Student: An exposed aspartate sits beside a helix and two loops on our target, a bacterial DUF4258 domain-containing protein. How does the nanobody meet it?

Target: MHIDTLTFIKACIKHRKILWTYHVNMRLKKRFIPRDAILFSVNTYEIIEEYPRDKYLPSYLIYAAYKDLIIHIQIAVDINNDSITIVTAYRPTLDKWEMDLKTRRKP

Starting nanobody: QLQLVESGGGLVQAGGSMRLSCAASGFIPDYSMGWHRQAPGKQRELVAKIFFDVEIYDDSVKGRFTISRDNTKNTVYLQMNSLKVEDTAVYYCAARPLLPPSGFDYWGQGTQVTVSS

Predicted starting complex, target first:
Amino acid sequence: MHIDTLTFIKACIKHRKILWTYHVNMRLKKRFIPRDAILFSVNTYEIIEEYPRDKYLPSYLIYAAYKDLIIHIQIAVDINNDSITIVTAYRPTLDKWEMDLKTRRKP
Amino acid sequence: QLQLVESGGGLVQAGGSMRLSCAASGFIPDYSMGWHRQAPGKQRELVAKIFFDVEIYDDSVKGRFTISRDNTKNTVYLQMNSLKVEDTAVYYCAARPLLPPSGFDYWGQGTQVTVSS
């Protein structure tokens, strides 16, 4: 199945077709990442990695910018149920990412 | 309860074109609308879907099929060009509510498309 995955993700964000689990909500709190950083940064989204063979649903790593905050958001995509799930989100660090915060450092 | 009625199927030569229609009894902007197909001995598979303003296509039909809708007629279309024998199947219209409560799909009864070589 081929789709414009970024366009689908953006549509789900804009129309609130998002699954927020208790576990993800606790993780966002712990990391001081407000939901607004995910919801209101949609126009900055870039897919920087793809994980098409994740166990349950294909997932994608999104680079997003919200005010002065850069975050990475891992999003699982469910075409059949017209929804996405926020798997995790975090603030990328330069020990694992290049200066652009989009390119994973090579070993 | 949403009702979906497909029409436009039939027999066509390979390389030809055909347009399927799906008339809906409800207001189709409230739904994610799509087409699935089932060939003999195979599982039903998604062919194309409209989700808000996003069109989604299976790789096997991308560039050849176009999904569209006419909200004033409550009708969804599947324009099928450059048809191949492998496109032979029963084609089903499907709808899923966009807003909660959701999780229940509505299905038409299907229309046969047969592509001869």
């Amino acid at each position: 199945m081929h789709i414009d995955t970024l366009t689908f993700i953006k549509a789900c964000i804009k129309h609130r077709k998002i699954l927020w689990t208790y576990h993800v909500n606790m993780r966002l709190k712990k990391r001081f990442i407000p939901r607004d950083a995910i919801l209101f940064s949609v126009n900055t989204y870039e897919i920087i990695e793809e994980y098409p063979r994740d166990k349950y649903l294909p997932s994608y790593l999104i680079y997003a910018a919200y005010k002065d905050l850069i975050i990475h958001i891992q999003i699982a995509v469910d075409i059949n149920n017209d929804s996405i799930t926020i798997v995790t989100a975090y603030r990328p660090t330069l020990d694992k990412w290049e200066m652009d915060l989009k390119t994973r450092r090579k070993p | 309860q949403l009702q979906l009625v497909e029409s436009g199927g039939g027999l066509v030569q390979a390389g030809g074109s055909m347009r399927l229609s799906c008339a809906a009894s409800g207001f189709i902007p409230d739904y994610s609308m799509g087409w699935h197909r089932q060939a003999p001995g195979k599982q039903r598979e998604l062919v194309a879907k409209i989700f808000f303003d996003v069109e989604i296509y299976d790789d096997s039909v991308k560039g050849r099929f176009t999904i569209s809708r006419d909200n004033t007629k409550n009708t969804v279309y599947l324009q099928m060009n450059s048809l191949k024998v492998e496109d032979t199947a029963v084609y089903y219209c499907a709808a899923r509510p966009l807003l909660p409560p959701s999780g229940f799909d509505y299905w038409g009864q299907g229309t046969q498309v047969t592509v001869s070589s």

Tutor: Numbering sequentially along each chain, binder Ser32 and Lys49 meet that residue, target Asp82. CDR2 lies against the helix, and CDR3 reaches the loops. All structures here are predictions, and every binding outcome is computed from them rather than measured.

Student: What happens with binder Lys49 to His and Pro97 to Tyr?

Tutor: Lys49 forms a salt bridge with target Asp82 and a hydrogen bond to the Ile79 backbone, while Pro97 has no regular contact. Predicted binding is reduced, and the nanobody cannot be placed reliably. Histidine, shorter and usually neutral, may be a poor substitute, though Tyr97 could contribute.

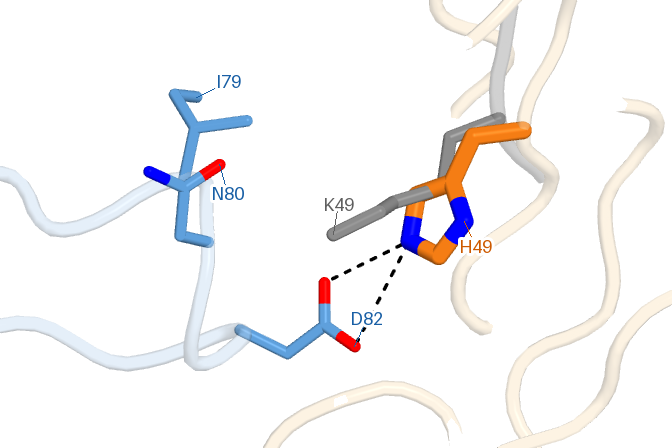
Binder Lys49 (gray) to His (orange), with target Ile79, Asn80 and Asp82 in blue. Dashes in these pictures mark polar contacts in a single prediction; the text follows the consensus of the predictions, so the two can differ.

Student: And binder Ser32 to Tyr, Lys49 to Arg, Phe52 to Ser and Arg96 to Asn?

Tutor: Ser32 and Lys49 hold target Asp82, Phe52 rests against target His15, and Arg96 hydrogen-bonds to target Asn80 and Asn81. This candidate is predicted to bind far more weakly, with no dependable arrangement. Four contacting residues change together, so the blame cannot be assigned.

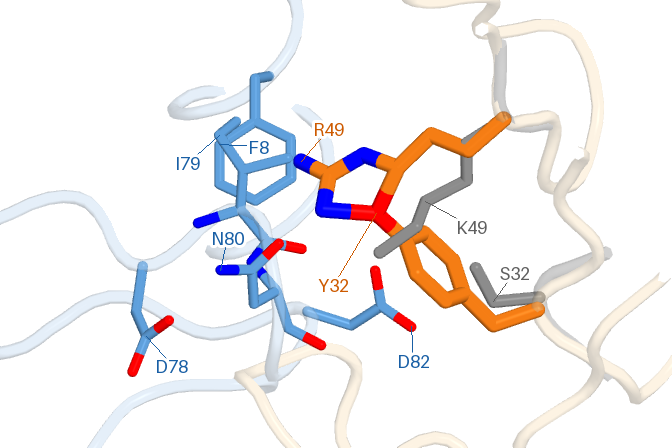
Binder Lys49 to Arg and Ser32 to Tyr, overlaid on the earlier pose near target Phe8, Ile79 and Asp82.

Student: What about binder Ile28 to Thr, Pro29 to Gly, Phe52 to Tyr and Phe104 to Pro?

Tutor: Only Phe52 consistently touches the target, at His15. Predicted binding is essentially unchanged, so the start remains the current lead. Tyrosine keeps that contact, probably because it keeps the ring, and binder Leu98 now meets target Asp82.

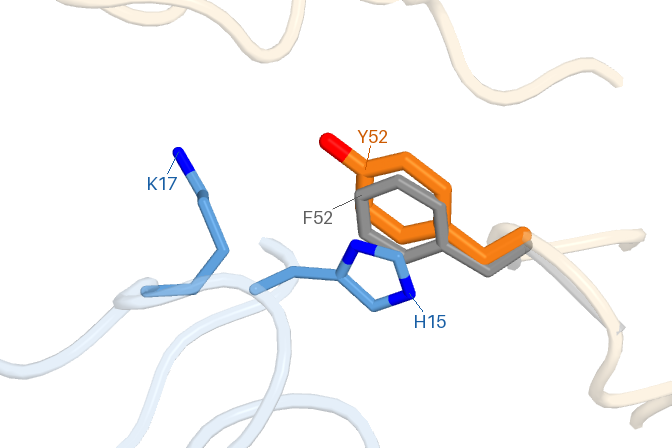
Binder Phe52 to Tyr beside target His15 and Lys17.

Student: Suppose we take binder Phe51 to Asn and Asp58 to Tyr?

Tutor: Phe51 nestles among target Phe8, Ala11, Cys12, Lys17 and Asp82, whereas Asp58 only grazes target Met1. The pair is far inferior by the score, and its placement is uncertain. A small polar amide probably cannot cover that largely nonpolar patch, although the replacement is not tested alone.

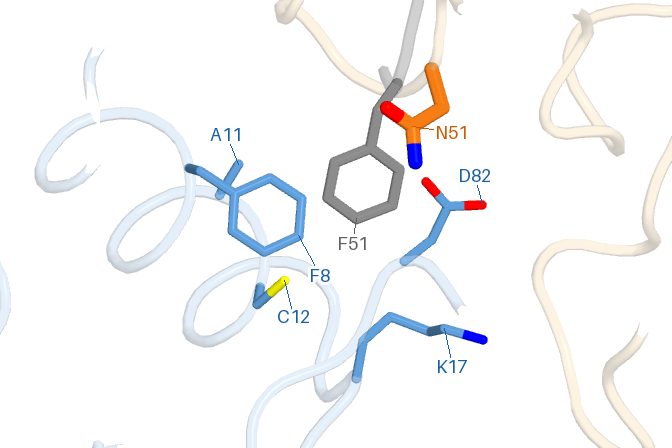
Binder Phe51 to Asn among target Phe8, Ala11, Cys12, Lys17 and Asp82.

Student: How do binder Met33 to Ala and Phe52 to Tyr fare?

Tutor: Met33, in CDR1, has no lasting contact, and Phe52 leans on target His15. Predicted binding is improved, making this the current lead. Tyr52 still meets His15 and Ala33 finds no partner, so the contacts leave the gain unexplained.

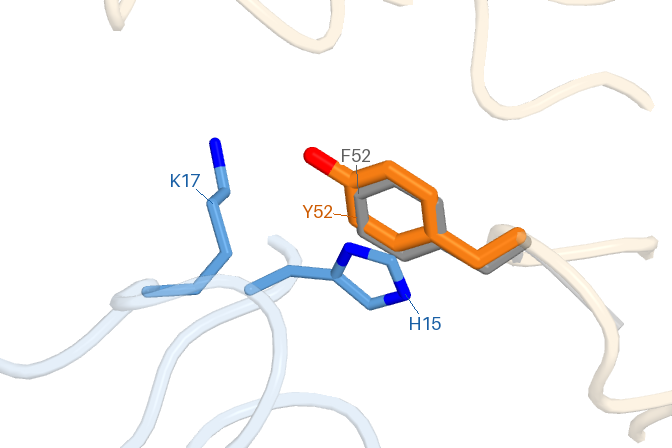
Binder Phe52 to Tyr with target His15 and Lys17.

Student: What of binder Ser32 to Thr and Val54 to Thr?

Tutor: Ser32 hydrogen-bonds to target Asp82, and Val54 sits against target Thr7. The candidate is predicted to bind more weakly than the current lead. Both threonines touch the same partners, but position 32 loses its hydrogen bond. Binder Arg96 also trades its bond to target Asn81 for a salt bridge with Asp82. Disturbing this polar network may be the cost.

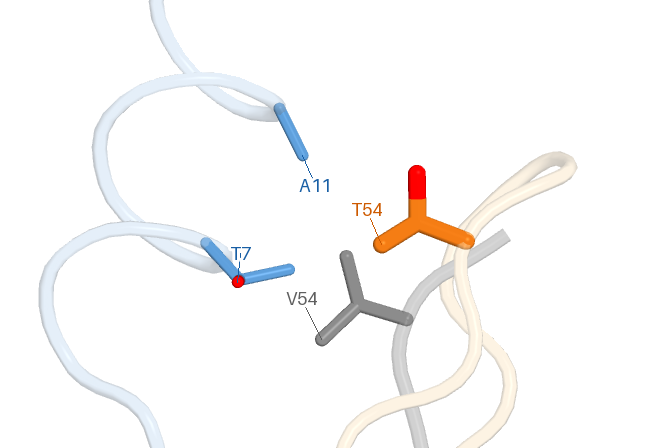
Binder Val54 to Thr near target Thr7 and Ala11.

Student: And glutamines, with binder Lys49 to Gln and Tyr52 to Gln?

Tutor: Lys49 engages target Ile79 and Asp82, and Tyr52 covers target His15. Predicted binding is sharply reduced, and no trustworthy complex emerges. Glutamine offers neither a charge nor a ring, and either loss could matter.

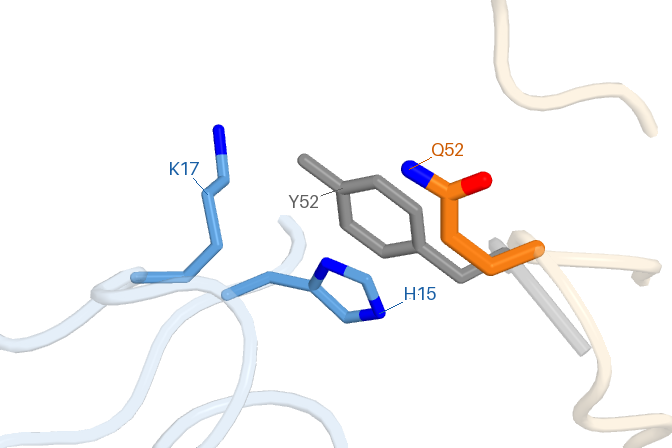
Binder Tyr52 to Gln, overlaid on the earlier pose beside target His15 and Lys17.

Student: What follows from binder Tyr52 to His and Arg96 to Tyr?

Tutor: Tyr52 contacts target His15, while Arg96 bonds to target Asn81 and the Asn80 backbone. This candidate is much inferior by the score, with its orientation unresolved. Tyrosine probably cannot reproduce arginine's spread of hydrogen-bond donors, but His52 may share responsibility.

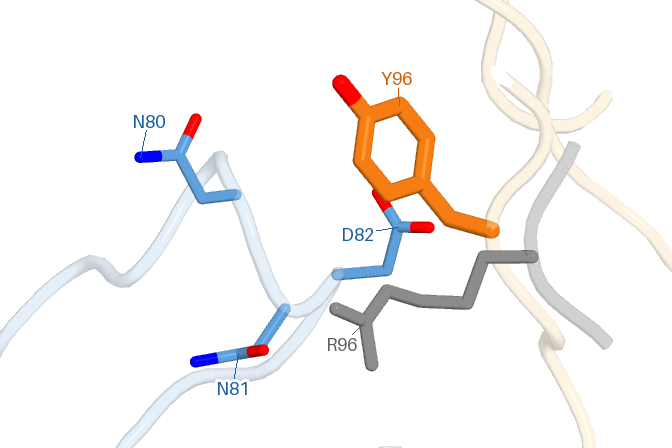
Binder Arg96 to Tyr near target Asn80, Asn81 and Asp82.

Student: How about binder Glu55 to Leu and Pro101 to Leu?

Tutor: Neither original residue keeps in contact with the target. The candidate is predicted to bind more tightly and becomes the current lead. Leu101, in CDR3, settles against target Lys17 and Leu19, while Leu55 just brushes target Asp4. Added nonpolar contact is a plausible reason, since even lysine has a hydrocarbon stem to pack against.

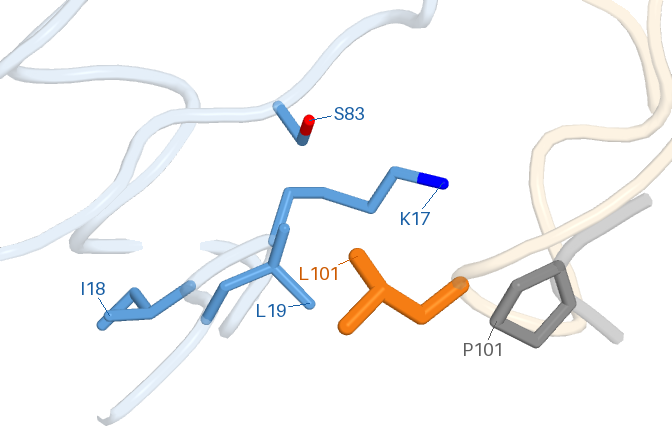
Binder Pro101 to Leu beside target Lys17, Ile18, Leu19 and Ser83.

Student: Then binder Val54 to Tyr, Leu98 to Phe, Pro100 to Leu and Leu101 to Phe?

Tutor: Val54 touches target Thr7. At target Lys17, Leu98 makes a backbone hydrogen bond, Pro100 has a glancing contact, and Leu101 packs while also reaching target Leu19. Predicted binding is greatly reduced, without a credible docking position. Four larger side chains may overcrowd the interface.

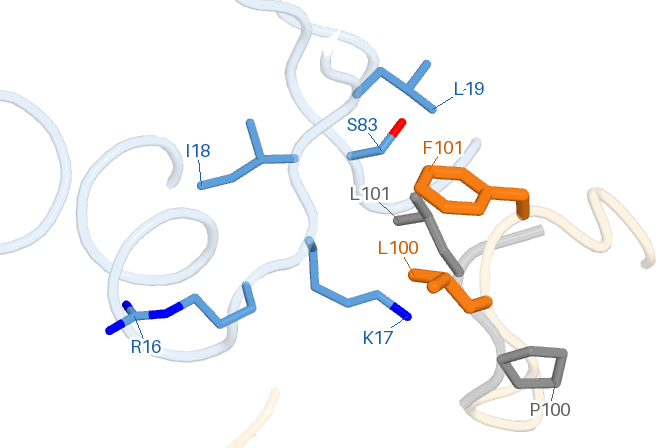
Binder Leu101 to Phe and Pro100 to Leu near target Arg16, Lys17 and Leu19.

Student: What do binder Ile28 to Thr, Leu99 to Ala, Pro100 to Val and Phe104 to Pro do?

Tutor: Of these, only Pro100 reaches the target, skimming Lys17. The result is superior by the score, and all four enter the current lead. Ala99 and Val100 merely graze Lys17. Elsewhere, binder Lys49 adds a bond to the target Asn80 backbone, Tyr52 reaches target Lys17, and Val54 meets target Phe8. The benefit may therefore be indirect, through better seating.

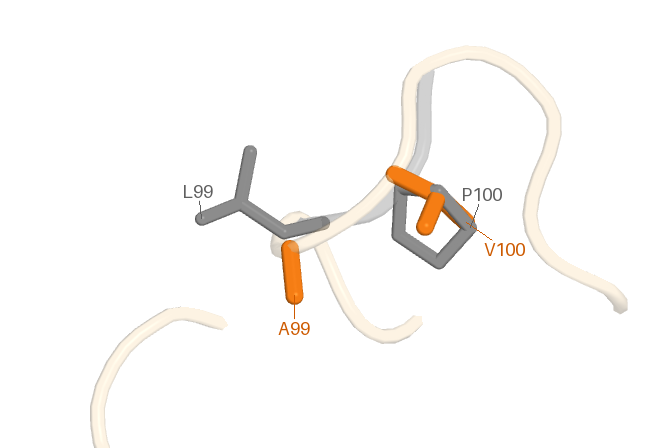
Binder Pro100 to Val and Leu99 to Ala, with no target residue near enough to draw.

Student: And binder Ile56 to Leu, Leu98 to Gly, Leu101 to Pro and Pro104 to Phe?

Tutor: Ile56 touches target Met1, Ile3, Phe8 and Ile79. Leu98 lies against target Lys17 and Asp82, Leu101 against Lys17 and Leu19, and Pro104 has no regular partner. This candidate is predicted to bind much more weakly. Leu56 retains only Met1, Gly98 keeps just the backbone bond to Lys17, and Pro101 and Phe104 stay clear. Binder framework residue Asp59 also loses target Met1 and His2. Widespread loss of packing is the likely cause.

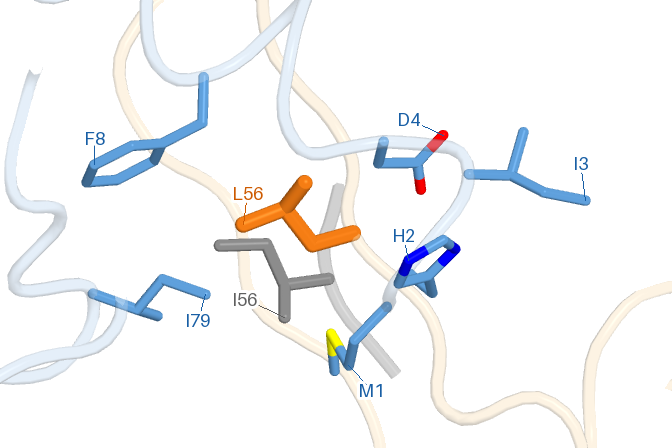
Binder Ile56 to Leu among target Met1, Ile3, Phe8 and Ile79.

Student: What if we revert binder Tyr52 to Phe and Leu101 to Pro?

Tutor: Both touch target Lys17, with Tyr52 also on target His15 and Leu101 on target Leu19. Predicted binding is reduced. Phe52 keeps only His15 and Pro101 disengages, suggesting that covering the surface around Lys17 is useful.

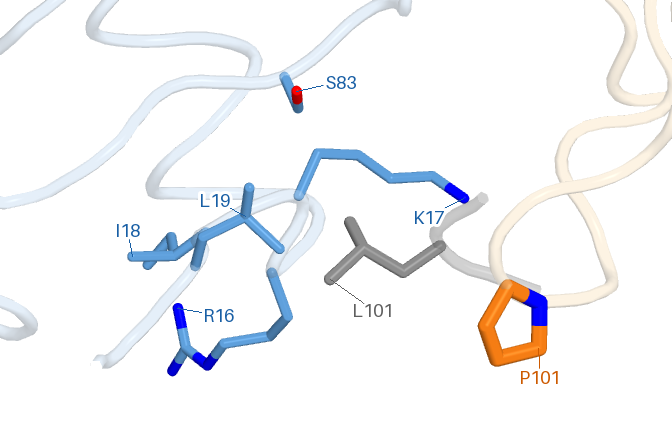
Binder Leu101 to Pro near target Lys17, Ile18 and Leu19.

Student: How does binder Val54 to Asp with Leu98 to Ile compare?

Tutor: Val54 rests on target Thr7 and Phe8, and Leu98 on target Lys17 and Asp82. By the score, the pair is far inferior. Asp54 shifts to target Ala11 and forms a salt bridge with target Lys14, while Ile98 keeps only the backbone bond to Lys17. New backbone bonds appear near the target's N-terminus, but binder Lys49 loses its bonds to target Ile79 and Asn80. The gains apparently cannot repay the losses.

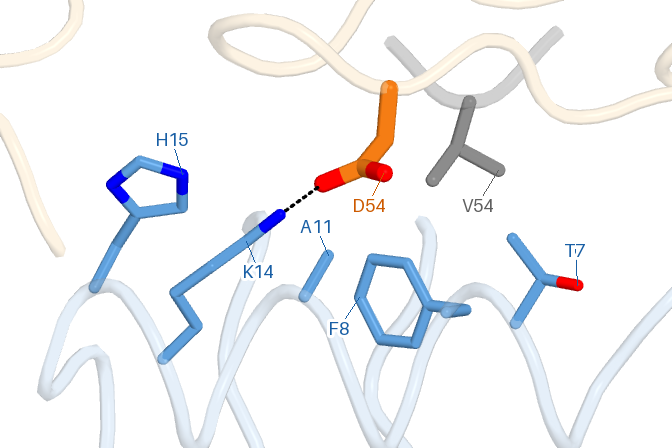
Binder Val54 to Asp beside target Thr7, Phe8, Ala11 and Lys14.

Student: And binder Lys49 to Gln with Ala99 to Tyr?

Tutor: Lys49 ties together target Ile79, Asn80 and Asp82, while Ala99 hardly reaches target Lys17. Predicted binding is strongly reduced, and the binding position is unclear. Losing the charge is again a plausible cause, though tyrosine's bulk may add to it.

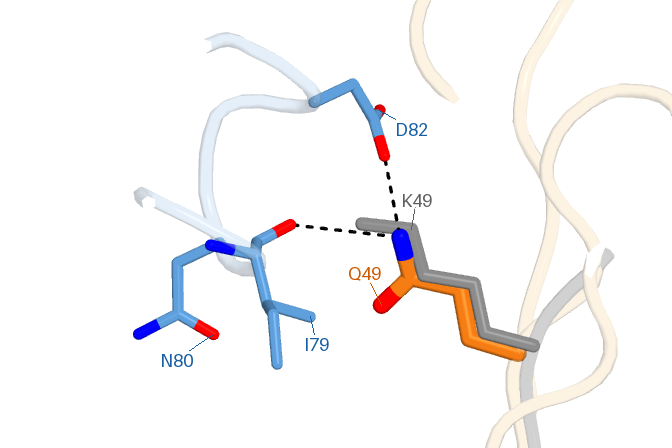
Binder Lys49 to Gln with target Ile79, Asn80 and Asp82.

Student: What about binder Val54 to Ile and Arg96 to Pro?

Tutor: Val54 contacts target Thr7 and Phe8. Arg96 bonds to target Asn80 and Asn81 and, in the current lead, pairs with Asp82. The candidate is predicted to bind far more weakly. Ile54 touches target Thr7 and Ala11, Pro96 scarcely reaches Asp82, and binder Tyr52 and Leu98 both lose target Lys17. Proline removes arginine's polar contacts and may also reshape CDR3.

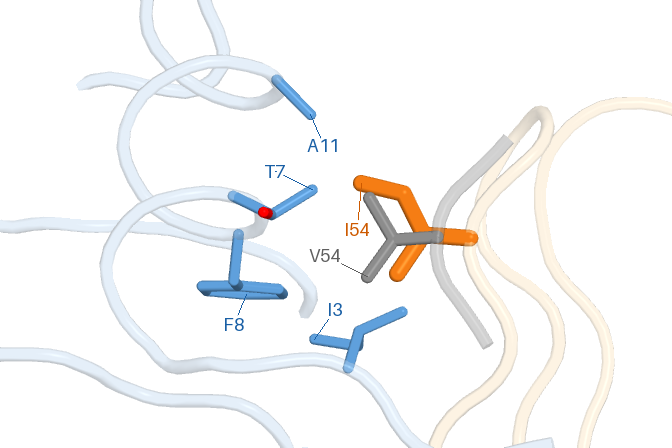
Binder Val54 to Ile near target Ile3, Thr7, Phe8 and Ala11.

Student: Suppose we change binder Pro29 to Gly and Asp105 to Ala?

Tutor: Pro29 in CDR1 and Asp105 in CDR3 have no persistent target contacts. Predicted binding is improved, so both replacements join the current lead. The new residues also stay off the target, and the contacts offer no explanation.

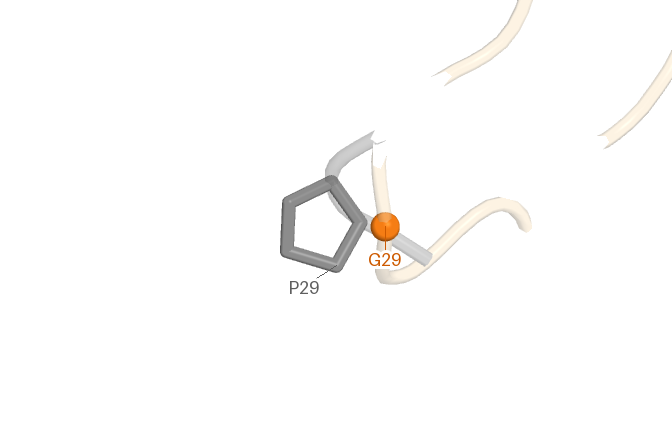
Binder Pro29 to Gly, with no target residue within drawing distance.

Student: How do binder Lys49 to His and Tyr52 to Leu do?

Tutor: Lys49 holds target Asp82 and the Ile79 and Asn80 backbones, while Tyr52 spans target His15 and Lys17. This candidate is much inferior by the score. His49 touches Ile79 and hydrogen-bonds to Asp82, but lacks the salt bridge and backbone bonds. Leu52 keeps only His15. Binder Val100 gains a backbone bond to target Lys17, while binder Arg96 and Leu98 lose some packing. A hydrogen bond seems a poor exchange for lysine's network.

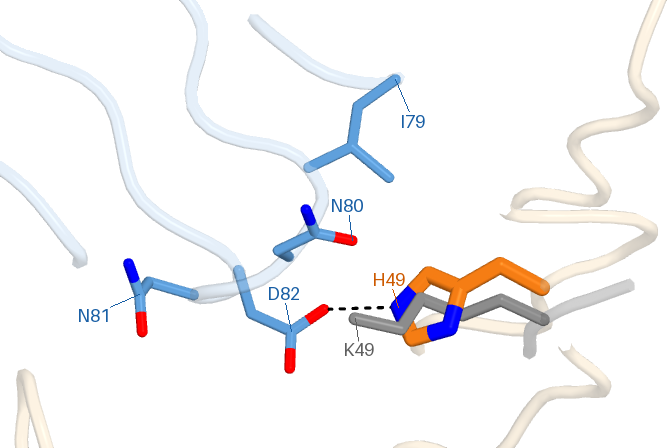
Binder Lys49 to His beside target Ile79, Asn80, Asn81 and Asp82.

Student: And binder Lys49 to Thr, Tyr52 to Ser, Ala99 to Glu and Val100 to Trp?

Tutor: Lys49 and Tyr52 start with those same partners, and Ala99 and Val100 lightly brush target Lys17. Predicted binding is greatly reduced, with no reliable placement. Threonine and serine are probably too short to preserve the contacts, although the CDR3 replacements could also hurt.

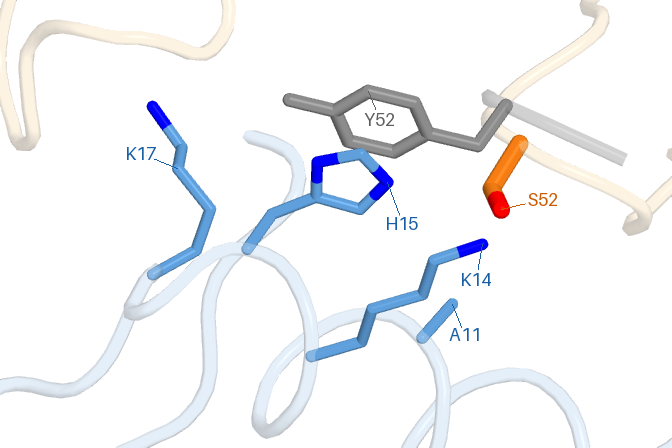
Binder Tyr52 to Ser near target Ala11, Lys14, His15 and Lys17.

Student: Which design comes out best overall?

Tutor: The current lead, which is predicted to bind far more tightly than the start. Its new residues are Thr28, Gly29, Ala33, Tyr52, Leu55, Ala99, Val100, Leu101, Pro104 and Ala105.

Final nanobody: QLQLVESGGGLVQAGGSMRLSCAASGFTGDYSAGWHRQAPGKQRELVAKIFYDVLIYDDSVKGRFTISRDNTKNTVYLQMNSLKVEDTAVYYCAARPLAVLSGPAYWGQGTQVTVSS

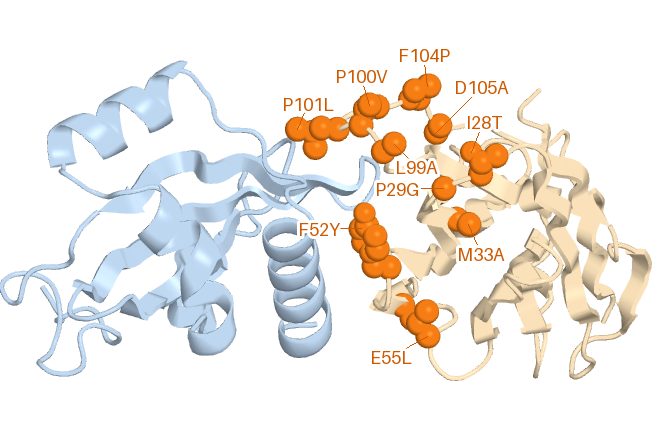
The final complex, with the target pale blue, the binder pale orange and side chains that differ from the start as orange spheres.

Student: So what does this target want from a binder?

Tutor: The predictions favor a polar network around target Asp82 and the preceding loop, with a small hydroxyl at binder Ser32 and long, positive side chains at Lys49 and Arg96. Along the target helix, they favor aromatic rings at binder Phe51 and Tyr52, beside the branched, nonpolar Val54 and Ile56. Over target Lys17 and its neighbours, they favor leucines at binder positions 98 and 101.

The replacements come in groups, so these individual preferences are inferences. Still, the predicted gains come mostly from changes around the edge that preserve the central contacts. The predictions argue against removing either positive charge, giving up the rings, making position 54 polar or charged, stripping away those leucines, or adding several bulky side chains at once.